# A nanobody against a GGDEF domain-containing protein: review of the interface

A histidine near the target's N-terminus sits among the aromatic side chains of the nanobody, offering a ring to pack against and nitrogens for hydrogen bonds. The target is a GGDEF domain-containing protein from Nitrobacteraceae, and the site spans helices and their adjoining loops. All the complexes here are computer models, and the binding outcomes are predictions drawn from them, not measurements.

Target sequence: MNDLHTWLSQQHHGLRTFRTFQQKLETLGRDDPAQRGLCRLLSGLVGSYVEAFDEAPLPVEVADGAYHRLLTLVASIDLNADADRRIADINRVAESRLWQ

Starting nanobody (VHH, 120 residues): QVQLVESGGGLVQAGGSLRLSCAASGFTVSNYFMGWYRQAPGKQRELVAAIYPSGSITYADFVEGRFTISRGNAKNTVYLQMNSLSVEDTAVYYCATVPVDSRGFPDIYWGQGTQVTVSS

Backbone model:
Amino acid sequence: MNDLHTWLSQQHHGLRTFRTFQQKLETLGRDDPAQRGLCRLLSGLVGSYVEAFDEAPLPVEVADGAYHRLLTLVASIDLNADADRRIADINRVAESRLWQ
Amino acid sequence: QVQLVESGGGLVQAGGSLRLSCAASGFTVSNYFMGWYRQAPGKQRELVAAIYPSGSITYADFVEGRFTISRGNAKNTVYLQMNSLSVEDTAVYYCATVPVDSRGFPDIYWGQGTQVTVSS
């Protein structure tokens, strides 16, 4: 997840960044069992945003907001934390939205 | 409430070193993500280094072993030791944290930034 945070921090805010991030999550979840559950939840979150704006107008304000929310959420996750913190991180991702 | 104050920036010759400090108040630095970001003119803000509550550390690829992030828990401060500086490192450097509010939602807080200028 830390490498994905670094990568994300360097990207433009367009929908392609989110599609690429989803692909990277799928690769990470396949390669690292310890992150698989988190990667699947994040992929679902990003996927629902991508589907919502696929073939639809994407205002700059919405794109910037979604990028900020995703970056903030990813920065809040600590995979080397104890089990209680890791459960809290998973539940926080499950309750998150990238747009409104 | 949450405050982050960066210091230690300035003008330095290429090959030189600087140590940035991020003094935090309103929270304990060891409990949350602490990151250094930078923004050069006309560029997007980008992550330089981060330290997590667990003590896990990450660096951007461009750091190439030249920078070190650390915590001074007694001073509630996060540091960025920057060595072998080059002109490409010229930017405003920002400290950031992501505390989680009482409802469990994260929000990102930024310092005011400190200018680093590397002359050839």
């Amino acid at each position: 997840m830390n490498d994905l945070h670094t990568w994300l921090s360097q990207q433009h805010h367009g929908l392609r960044t989110f599609r690429t991030f989803q692909q990277k999550l799928e690769t990470l979840g396949r390669d690292d069992p310890a992150q698989r559950g988190l990667c699947r939840l994040l992929s679902g979150l990003v996927g629902s945003y991508v589907e919502a704006f696929d073939e639809a107008p994407l205002p700059v304000e919405v794109a910037d907001g979604a990028y900020h929310r995703l970056l903030t959420l990813v920065a809040s996750i600590d995979l080397n934390a104890d089990a209680d913190r890791r459960i809290a991180d998973i539940n926080r991702v499950a309750e998150s939205r990238l747009w409104q | 409430q949450v405050q982050l104050v960066e210091s230690g920036g300035g003008l330095v010759q290429a090959g030189g070193s600087l140590r940035l400090s991020c003094a935090a108040s309103g929270f304990t630095v060891s409990n949350y993500f602490m990151g250094w970001y930078r923004q050069a003119p006309g560029k997007q803000r980008e992550l330089v280094a981060a330290i997590y509550p667990s003590g896990s550390i990450t660096y951007a690829d461009f750091v190439e072993g030249r920078f070190t992030i650390s915590r001074g828990n007694a001073k509630n401060t996060v540091y960025l030791q920057m060595n072998s500086l080059s002109v490409e490192d010229t930017a405003v450097y920002y400290c950031a944290t992501v505390p989680v509010d009482s409802r469990g939602f994260p929000d990102i807080y930024w310092g005011q930034g400190t200018q680093v200028t590397v002359s050839s």

Numbering runs sequentially along each chain and follows no antibody scheme. The histidine is target H5, initially surrounded by binder F33, Y37, L47 and Y52. The binder's CDR2 loop meets target D78 and N80, while CDR3 lies across target T72, L73, S76 and R92. Each candidate is made from and compared with the baseline, the best design so far, beginning with the starting nanobody.

## The histidine and the CDR2 edge

Candidate 1 combines F33Y and S56T. In the baseline, F33 in CDR1 rests against target H5 and A75, and S56 in CDR2 hydrogen-bonds to target N80. It would seem that the pair leaves predicted affinity lower. The model settles on no reliable pose, so the new contacts are unknown. The added hydroxyl or methyl may crowd a close fit, but neither can be singled out.

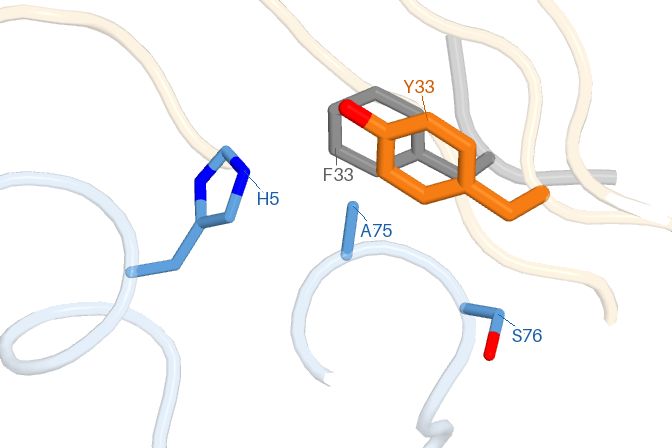
F33Y beside target H5, A75 and S76, with the old side chain in gray, the new one in orange and target residues in blue. These views use one predicted model apiece and draw its polar contacts as dashes; some don't hold up in repeat predictions, and the text doesn't count them.

Candidate 2 carries S56N and P106V. Binder S56 bonds to target N80, while P106 in CDR3 lies against target T72, L73, S76 and R92. On a quick pass, these mutations seem to hurt predicted binding badly. No dependable complex emerges. Asparagine may be too long for the serine's hydrogen bond, and removing proline may loosen CDR3.

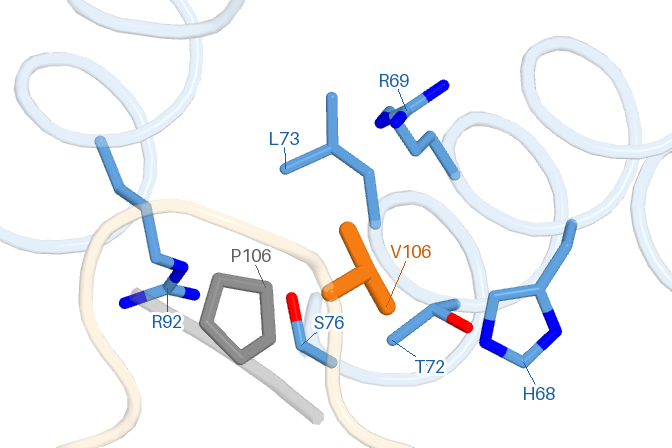
P106V laid onto the earlier design's pose, near target T72, L73, S76 and R92.

## CDR3 beside target R92

Candidate 3 makes two CDR3 mutations, V100I and F105Y. Binder V100 leans on target R92, and binder F105 only grazes target R92 and E95. The thing to know about this pair is that it strengthens the modelled interaction, so both mutations enter the baseline. I100 still meets target R92, while Y105 makes no lasting contact. Isoleucine may cover more of the arginine's aliphatic stem, although this comparison cannot divide the credit.

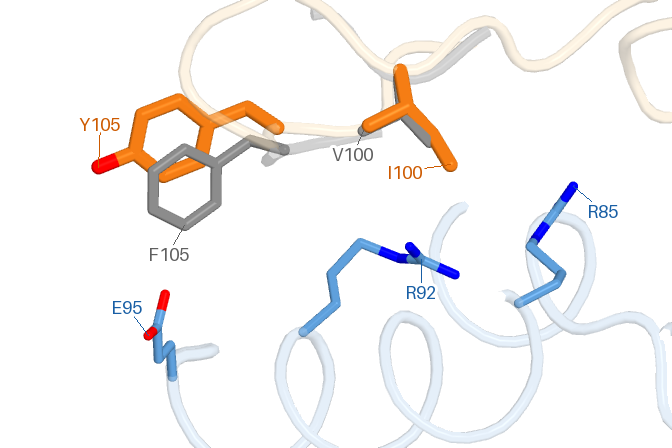
V100I and F105Y with target R85, R92 and E95.

## CDR1, CDR2 and the target's D78 loop

Candidate 4 pairs F33L with S54N. Binder F33 contacts target H5 and A75. In CDR2, S54 hydrogen-bonds to target D78 through both backbone and side chain, and touches target N80. The binder carrying these mutations is predicted to underperform the baseline by a wide margin. Its placement is uncertain. Leucine lacks the flat face that suits a histidine, and asparagine may not fit where serine meets the aspartate.

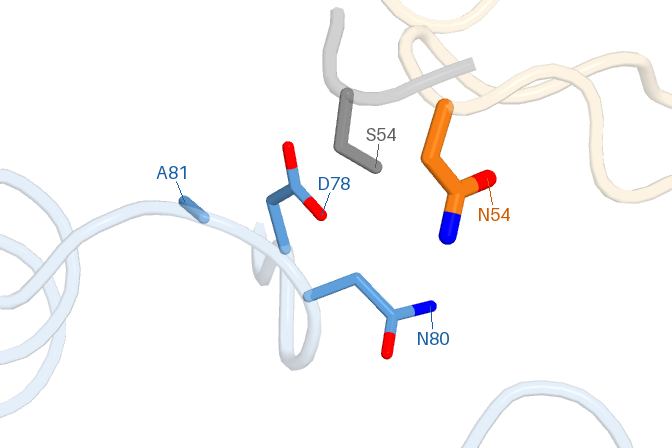
S54N with target D78, N80 and A81.

Candidate 5 takes F33L with P53R, replacing the ring against target H5 and A75 and a CDR2 proline against target D78. Once both are in the sequence, affinity is expected to be lower. L33 reaches target A75 but not H5, binder Y52 loses target I77, and the new arginine sits near the equally positive target R85. Lost packing and charge repulsion are both plausible causes.

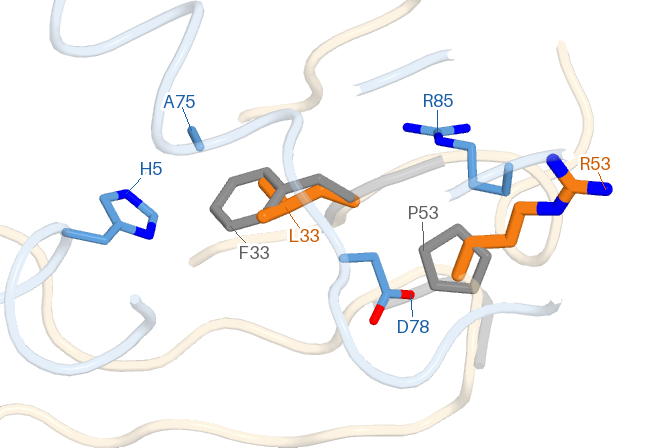
P53R and F33L with target H5, A75, D78 and R85.

Candidate 6 introduces F33R and S54Q, at the positions facing target H5 and A75 and target D78 and N80, respectively. By the prediction, they likely make a far looser binder than the baseline. There is no trustworthy pose to inspect. Arginine may bury a charge where a ring belongs, and glutamine may overshoot the serine's short hydrogen bond.

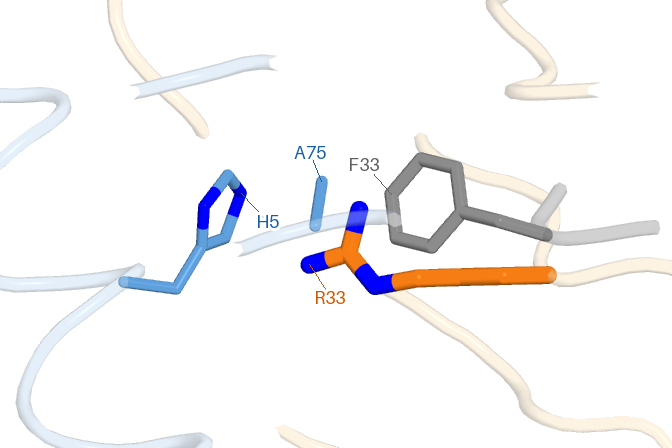
F33R with target H5 and A75.

Candidate 7 has the single CDR1 mutation N31D, at a residue that just brushes target R85. It would seem that N31D leaves predicted affinity higher, and it joins V100I and F105Y in the baseline. D31 is equally marginal to target R85, so direct contacts do not explain the gain. Longer-range attraction between the new negative charge and the arginine is a reasonable guess.

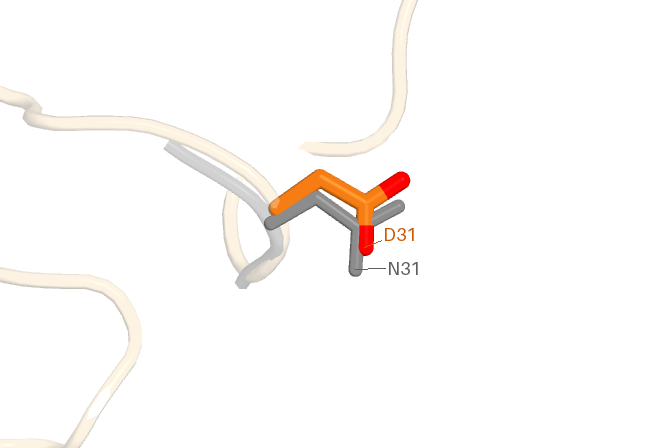
N31D, with no target residue close enough to be drawn.

## Packing around target T72, A75 and S76

Candidate 8 alters CDR3 with V98L and I100H. In the current baseline's model, both original residues touch target S76, and I100 also lies along target R92. At first look, the pair seems to hurt computed binding severely. L98 contacts target A75 and S76, but H100 finds no stable partner. Binder Y52 gives up its hydrogen bonds to target N2 and H5 and bonds to the backbone of target A75. The cost may come from lost packing at position 100, a disturbed Y52, or both.

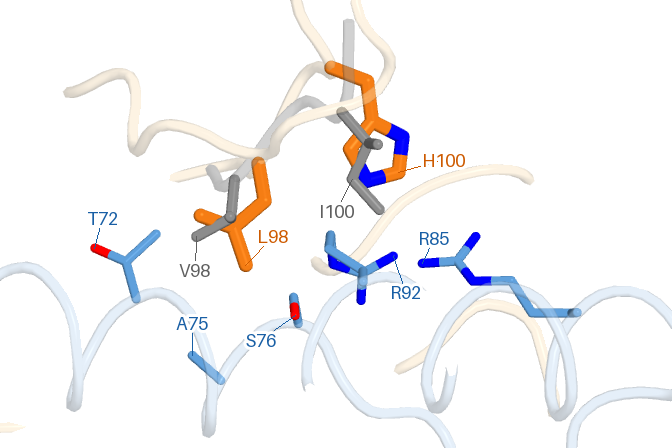
V98L and I100H with target T72, A75, S76, R85 and R92.

Candidate 9 is F33V alone, replacing the ring that sits on target H5 and A75. The point about F33V is that it weakens the predicted interaction. Valine scarcely reaches target A75 and misses H5. Binder Y52 loses its bond to target N2 and binder I100 leaves target S76, though binder P106 picks up target L73. A small hydrophobic side chain apparently cannot fill the space beside the histidine.

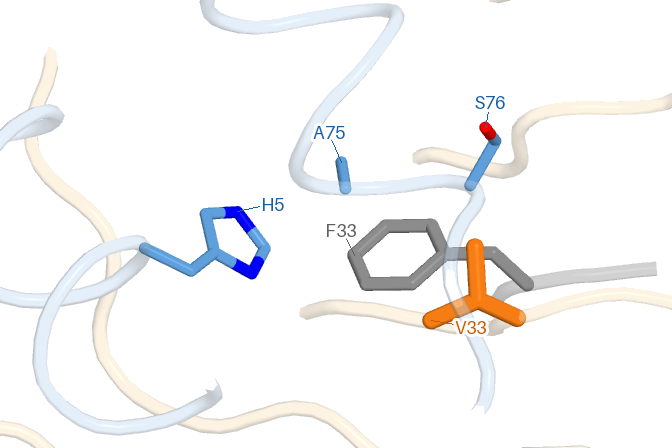
F33V with target H5, A75 and S76.

Candidate 10 applies I100V, restoring the starting residue where isoleucine touches target S76 and R92. This binder underperforms the baseline in modelled binding. Valine keeps target R92 but loses S76, while binder P106 gains target L73. The isolated change suggests that isoleucine's extra carbon provides useful packing, and that V100I contributes to the gain in candidate 3.

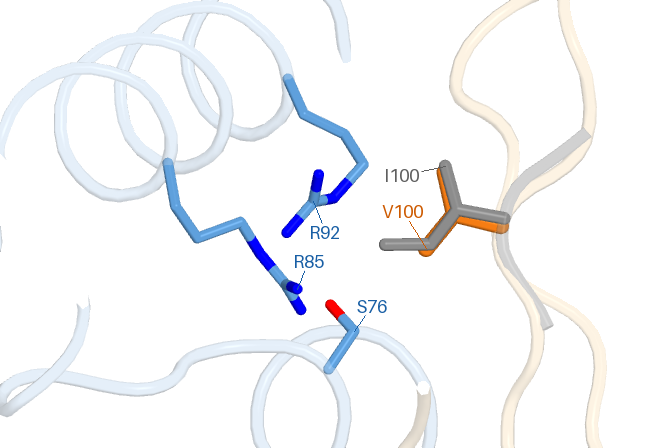
I100V with target S76, R85 and R92.

Candidate 11 joins F33Y to I100T. The phenylalanine covers target H5 and A75, and the isoleucine covers target S76 and R92. With these mutations in place, affinity is predicted to be much lower. Y33 retains the ring's contacts, whereas T100 only skims target R92. A shorter, polar residue at position 100 is the visible suspect, but F33Y also appears in candidate 1 and may carry its own cost.

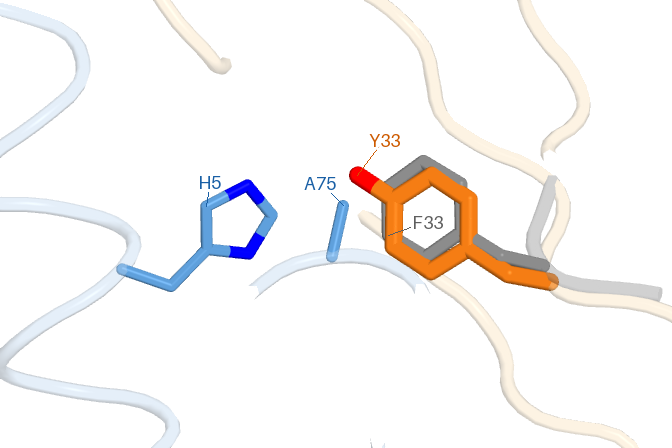
F33Y with target H5 and A75.

Candidate 12 combines I100V with I108L. Binder I100 rests on target S76 and R92, and I108, further along CDR3, hardly reaches target T72. The pair likely makes a looser binder, according to the model. L108 now sits against target T72, but V100 has little hold on target R92, and binder framework residue Q44 loses its bond to the backbone of target Q11. Any benefit from leucine appears too small to offset the valine.

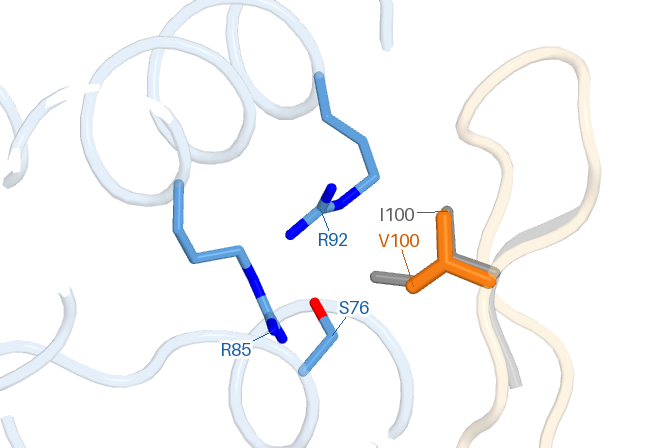
I100V with target S76, R85 and R92.

## Binder Y52, its CDR2 neighbours and the base of CDR3

Candidate 13 carries Y52R and I100V. Y52 in CDR2 hydrogen-bonds to target N2 and H5 and lies against target N2, I77 and D78, while binder I100 meets target S76 and R92. It would seem that the mutations leave computed affinity far lower. The model cannot place this binder with confidence. Since I100V alone costs less, the arginine probably adds to the damage by removing a ring that links separate parts of the site.

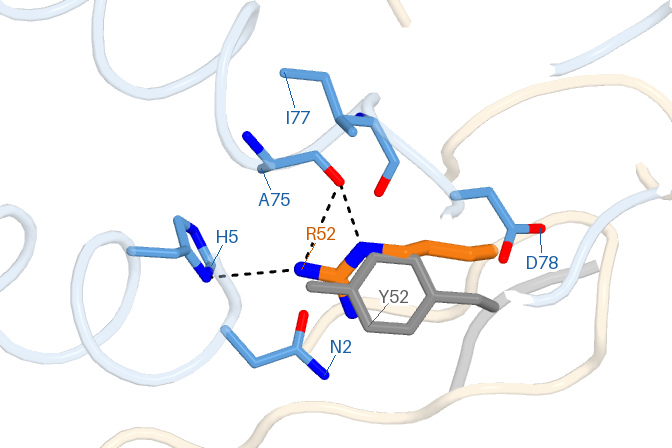
Y52R with target N2, H5, A75, I77 and D78.

Candidate 14 changes both ends of CDR3 with V98I and I108P. Binder V98 touches target S76, and binder I108 has only glancing contact with target T72. In brief, the pair seems to hurt predicted binding greatly. No convincing pose results. Proline may distort the base of the loop, or the larger residue at position 98 may crowd the target helix.

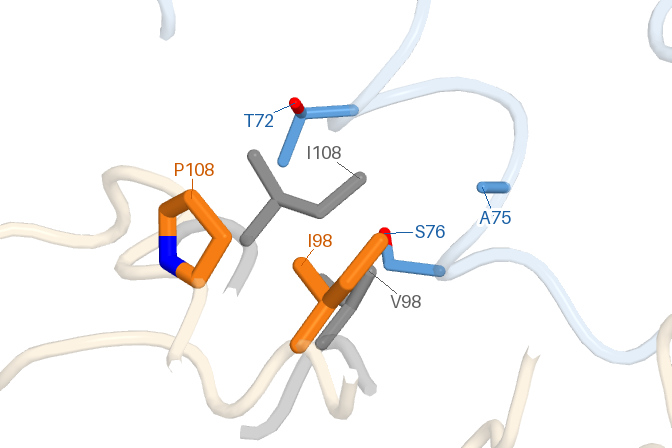
V98I and I108P with target T72, A75 and S76.

Candidate 15 has only Y52I, at the tyrosine that engages target N2, H5, I77 and D78. The thing to know about Y52I is that it sharply weakens the modelled interaction. The new contacts cannot be read reliably, but the loss belongs to this one mutation. Hydrophobic bulk seems insufficient without the tyrosine's reach, flat ring and hydroxyl.

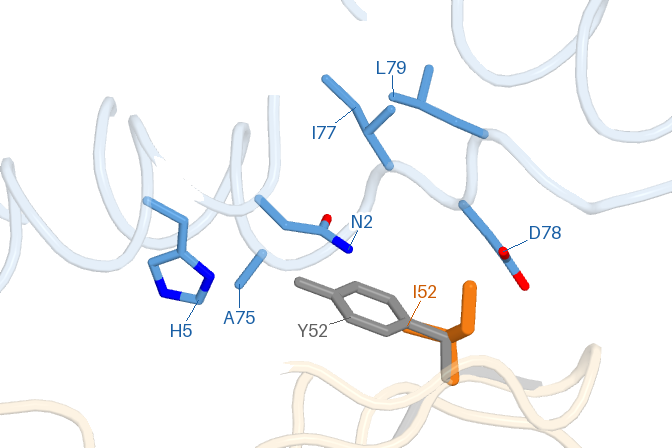
Y52I laid onto the earlier design's pose, among target N2, H5, I77 and D78.

Candidate 16 pairs Y52M with S56G, replacing that same tyrosine and the serine bonded to target N80. The resulting binder falls far short of the baseline in predicted binding. M52 keeps only target D78, G56 is almost out of reach of target N80, and binder I100 leaves target S76. Binder T58 gains a hydrogen bond to target N2, and binder P106 meets target L73. These additions probably cannot make up for the lost ring and hydroxyl groups.

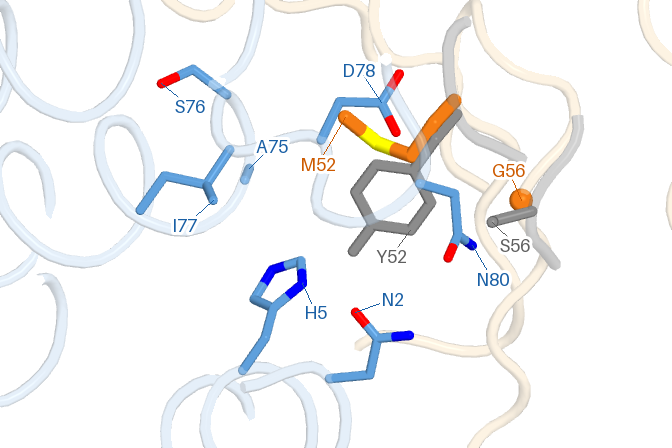
Y52M and S56G with target N2, H5, I77, D78 and N80.

Candidate 17 introduces S54W and I100W. The serine bonds to target D78 and touches N80, and the isoleucine contacts target S76 and R92. Once both tryptophans are present, expected affinity is much lower. The complex has no well-defined arrangement, and either large ring could obstruct the fit. Every candidate that enlarges binder S54 fares very poorly, although each also carries another mutation.

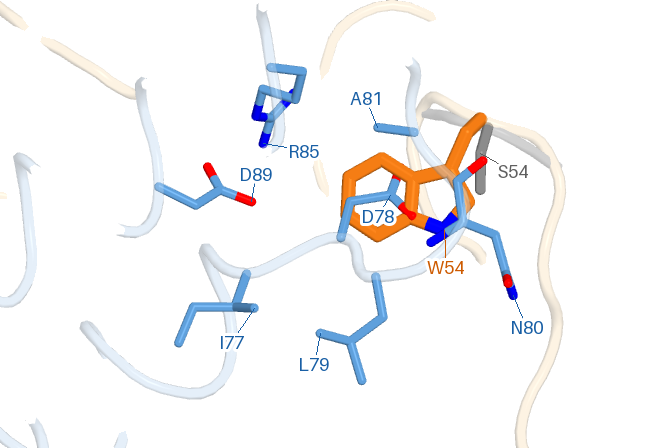
S54W laid onto the earlier design's pose, near target D78, N80, A81 and R85.

## CDR3 across the target helices

Candidate 18 places two acids in CDR3, I100E and G104E. Binder I100 packs against target S76 and R92, and binder G104 makes a backbone hydrogen bond to target R92. The prediction is that they likely make the binder looser. E100 forms salt bridges with target R85 and R92 but lies near the negative target D89, and E104 holds no steady contact. Binder Y52 and P53 also lose target N2 and D78, respectively, while other contacts appear. Repulsion, the cost of stripping water from a charge and the lost backbone bond may together outweigh the salt bridges.

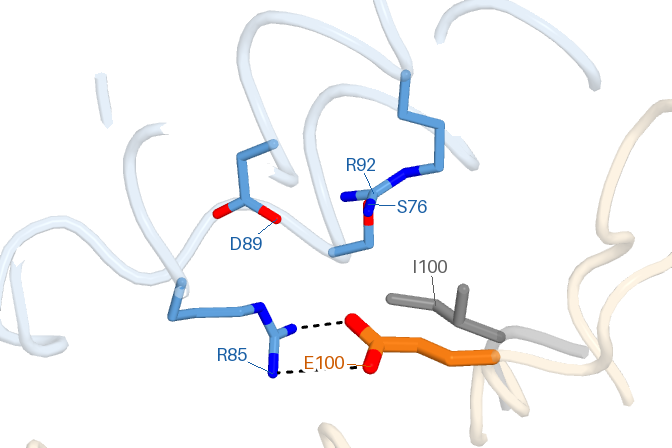
I100E with target S76, R85, D89 and R92.

Candidate 19 carries P106Y and I108M. Binder P106 rests on target T72, S76 and R92, while binder I108 only brushes target T72. It would seem that the pair leaves predicted affinity far higher, and both mutations are kept. Y106 lies across target T72, L73 and R92 and hydrogen-bonds to target S96. Binder M108 and V98 both settle against target T72, although binder I100 loses target S76. Broader coverage of the helices and the new hydrogen bond plausibly explain the gain, but neither mutation is tested alone.

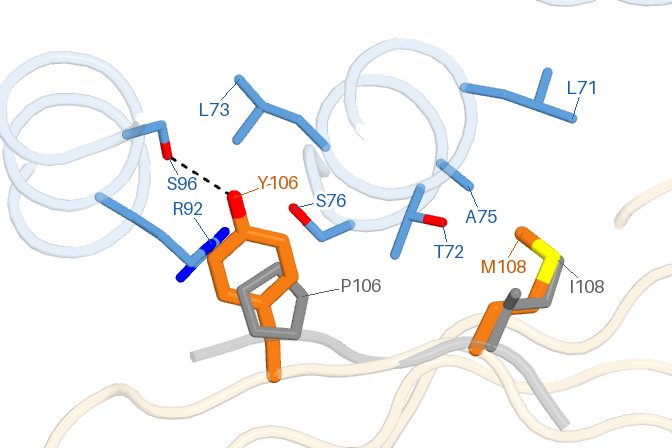
P106Y and I108M with target T72, L73, S76, R92 and S96.

## The whole interface

Candidate 19 ranks highest in the series and is predicted to bind far better than the starting nanobody. It differs from the start by N31D, V100I, F105Y, P106Y and I108M.

Final sequence: QVQLVESGGGLVQAGGSLRLSCAASGFTVSDYFMGWYRQAPGKQRELVAAIYPSGSITYADFVEGRFTISRGNAKNTVYLQMNSLSVEDTAVYYCATVPIDSRGYYDMYWGQGTQVTVSS

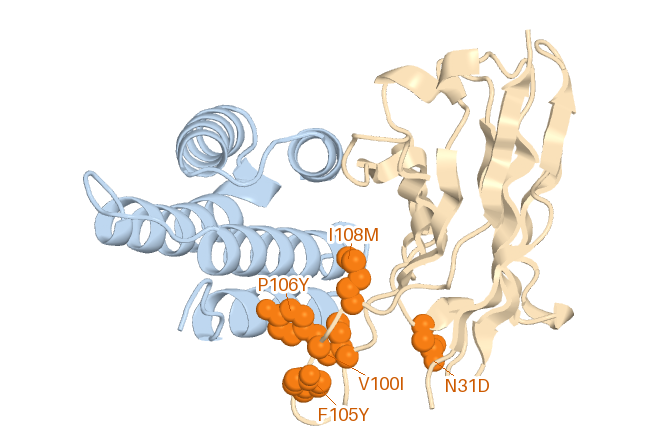
The whole final complex, with the target in pale blue, the binder in pale orange and side chains that differ from the start as orange spheres.

Around target H5, the predictions favor aromatic binder residues: phenylalanine at 33 and tyrosine at 52, each supported by a single-mutation comparison. Against the target's D78 and N80 loop, they favor a compact CDR2 with P53, S54 and S56, though that evidence comes from paired mutations. Binder Y37, Q44, L47 and T58 also contact the target, but are never varied.

In CDR3, the predictions favor valine at 98, isoleucine at 100 against target R92, and tyrosine at 106 together with methionine at 108 over target T72. An aspartate at binder position 31, on the rim near target R85, is also favored, while the contribution of binder Y105 remains unresolved. The models argue against removing either ring beside the histidine, enlarging the CDR2 serines, or bringing a positive charge close to target R85. Position 100 appears to want a medium-sized hydrophobic side chain, since candidates with shorter, polar, charged or much larger residues there all rank lower, even when salt bridges form.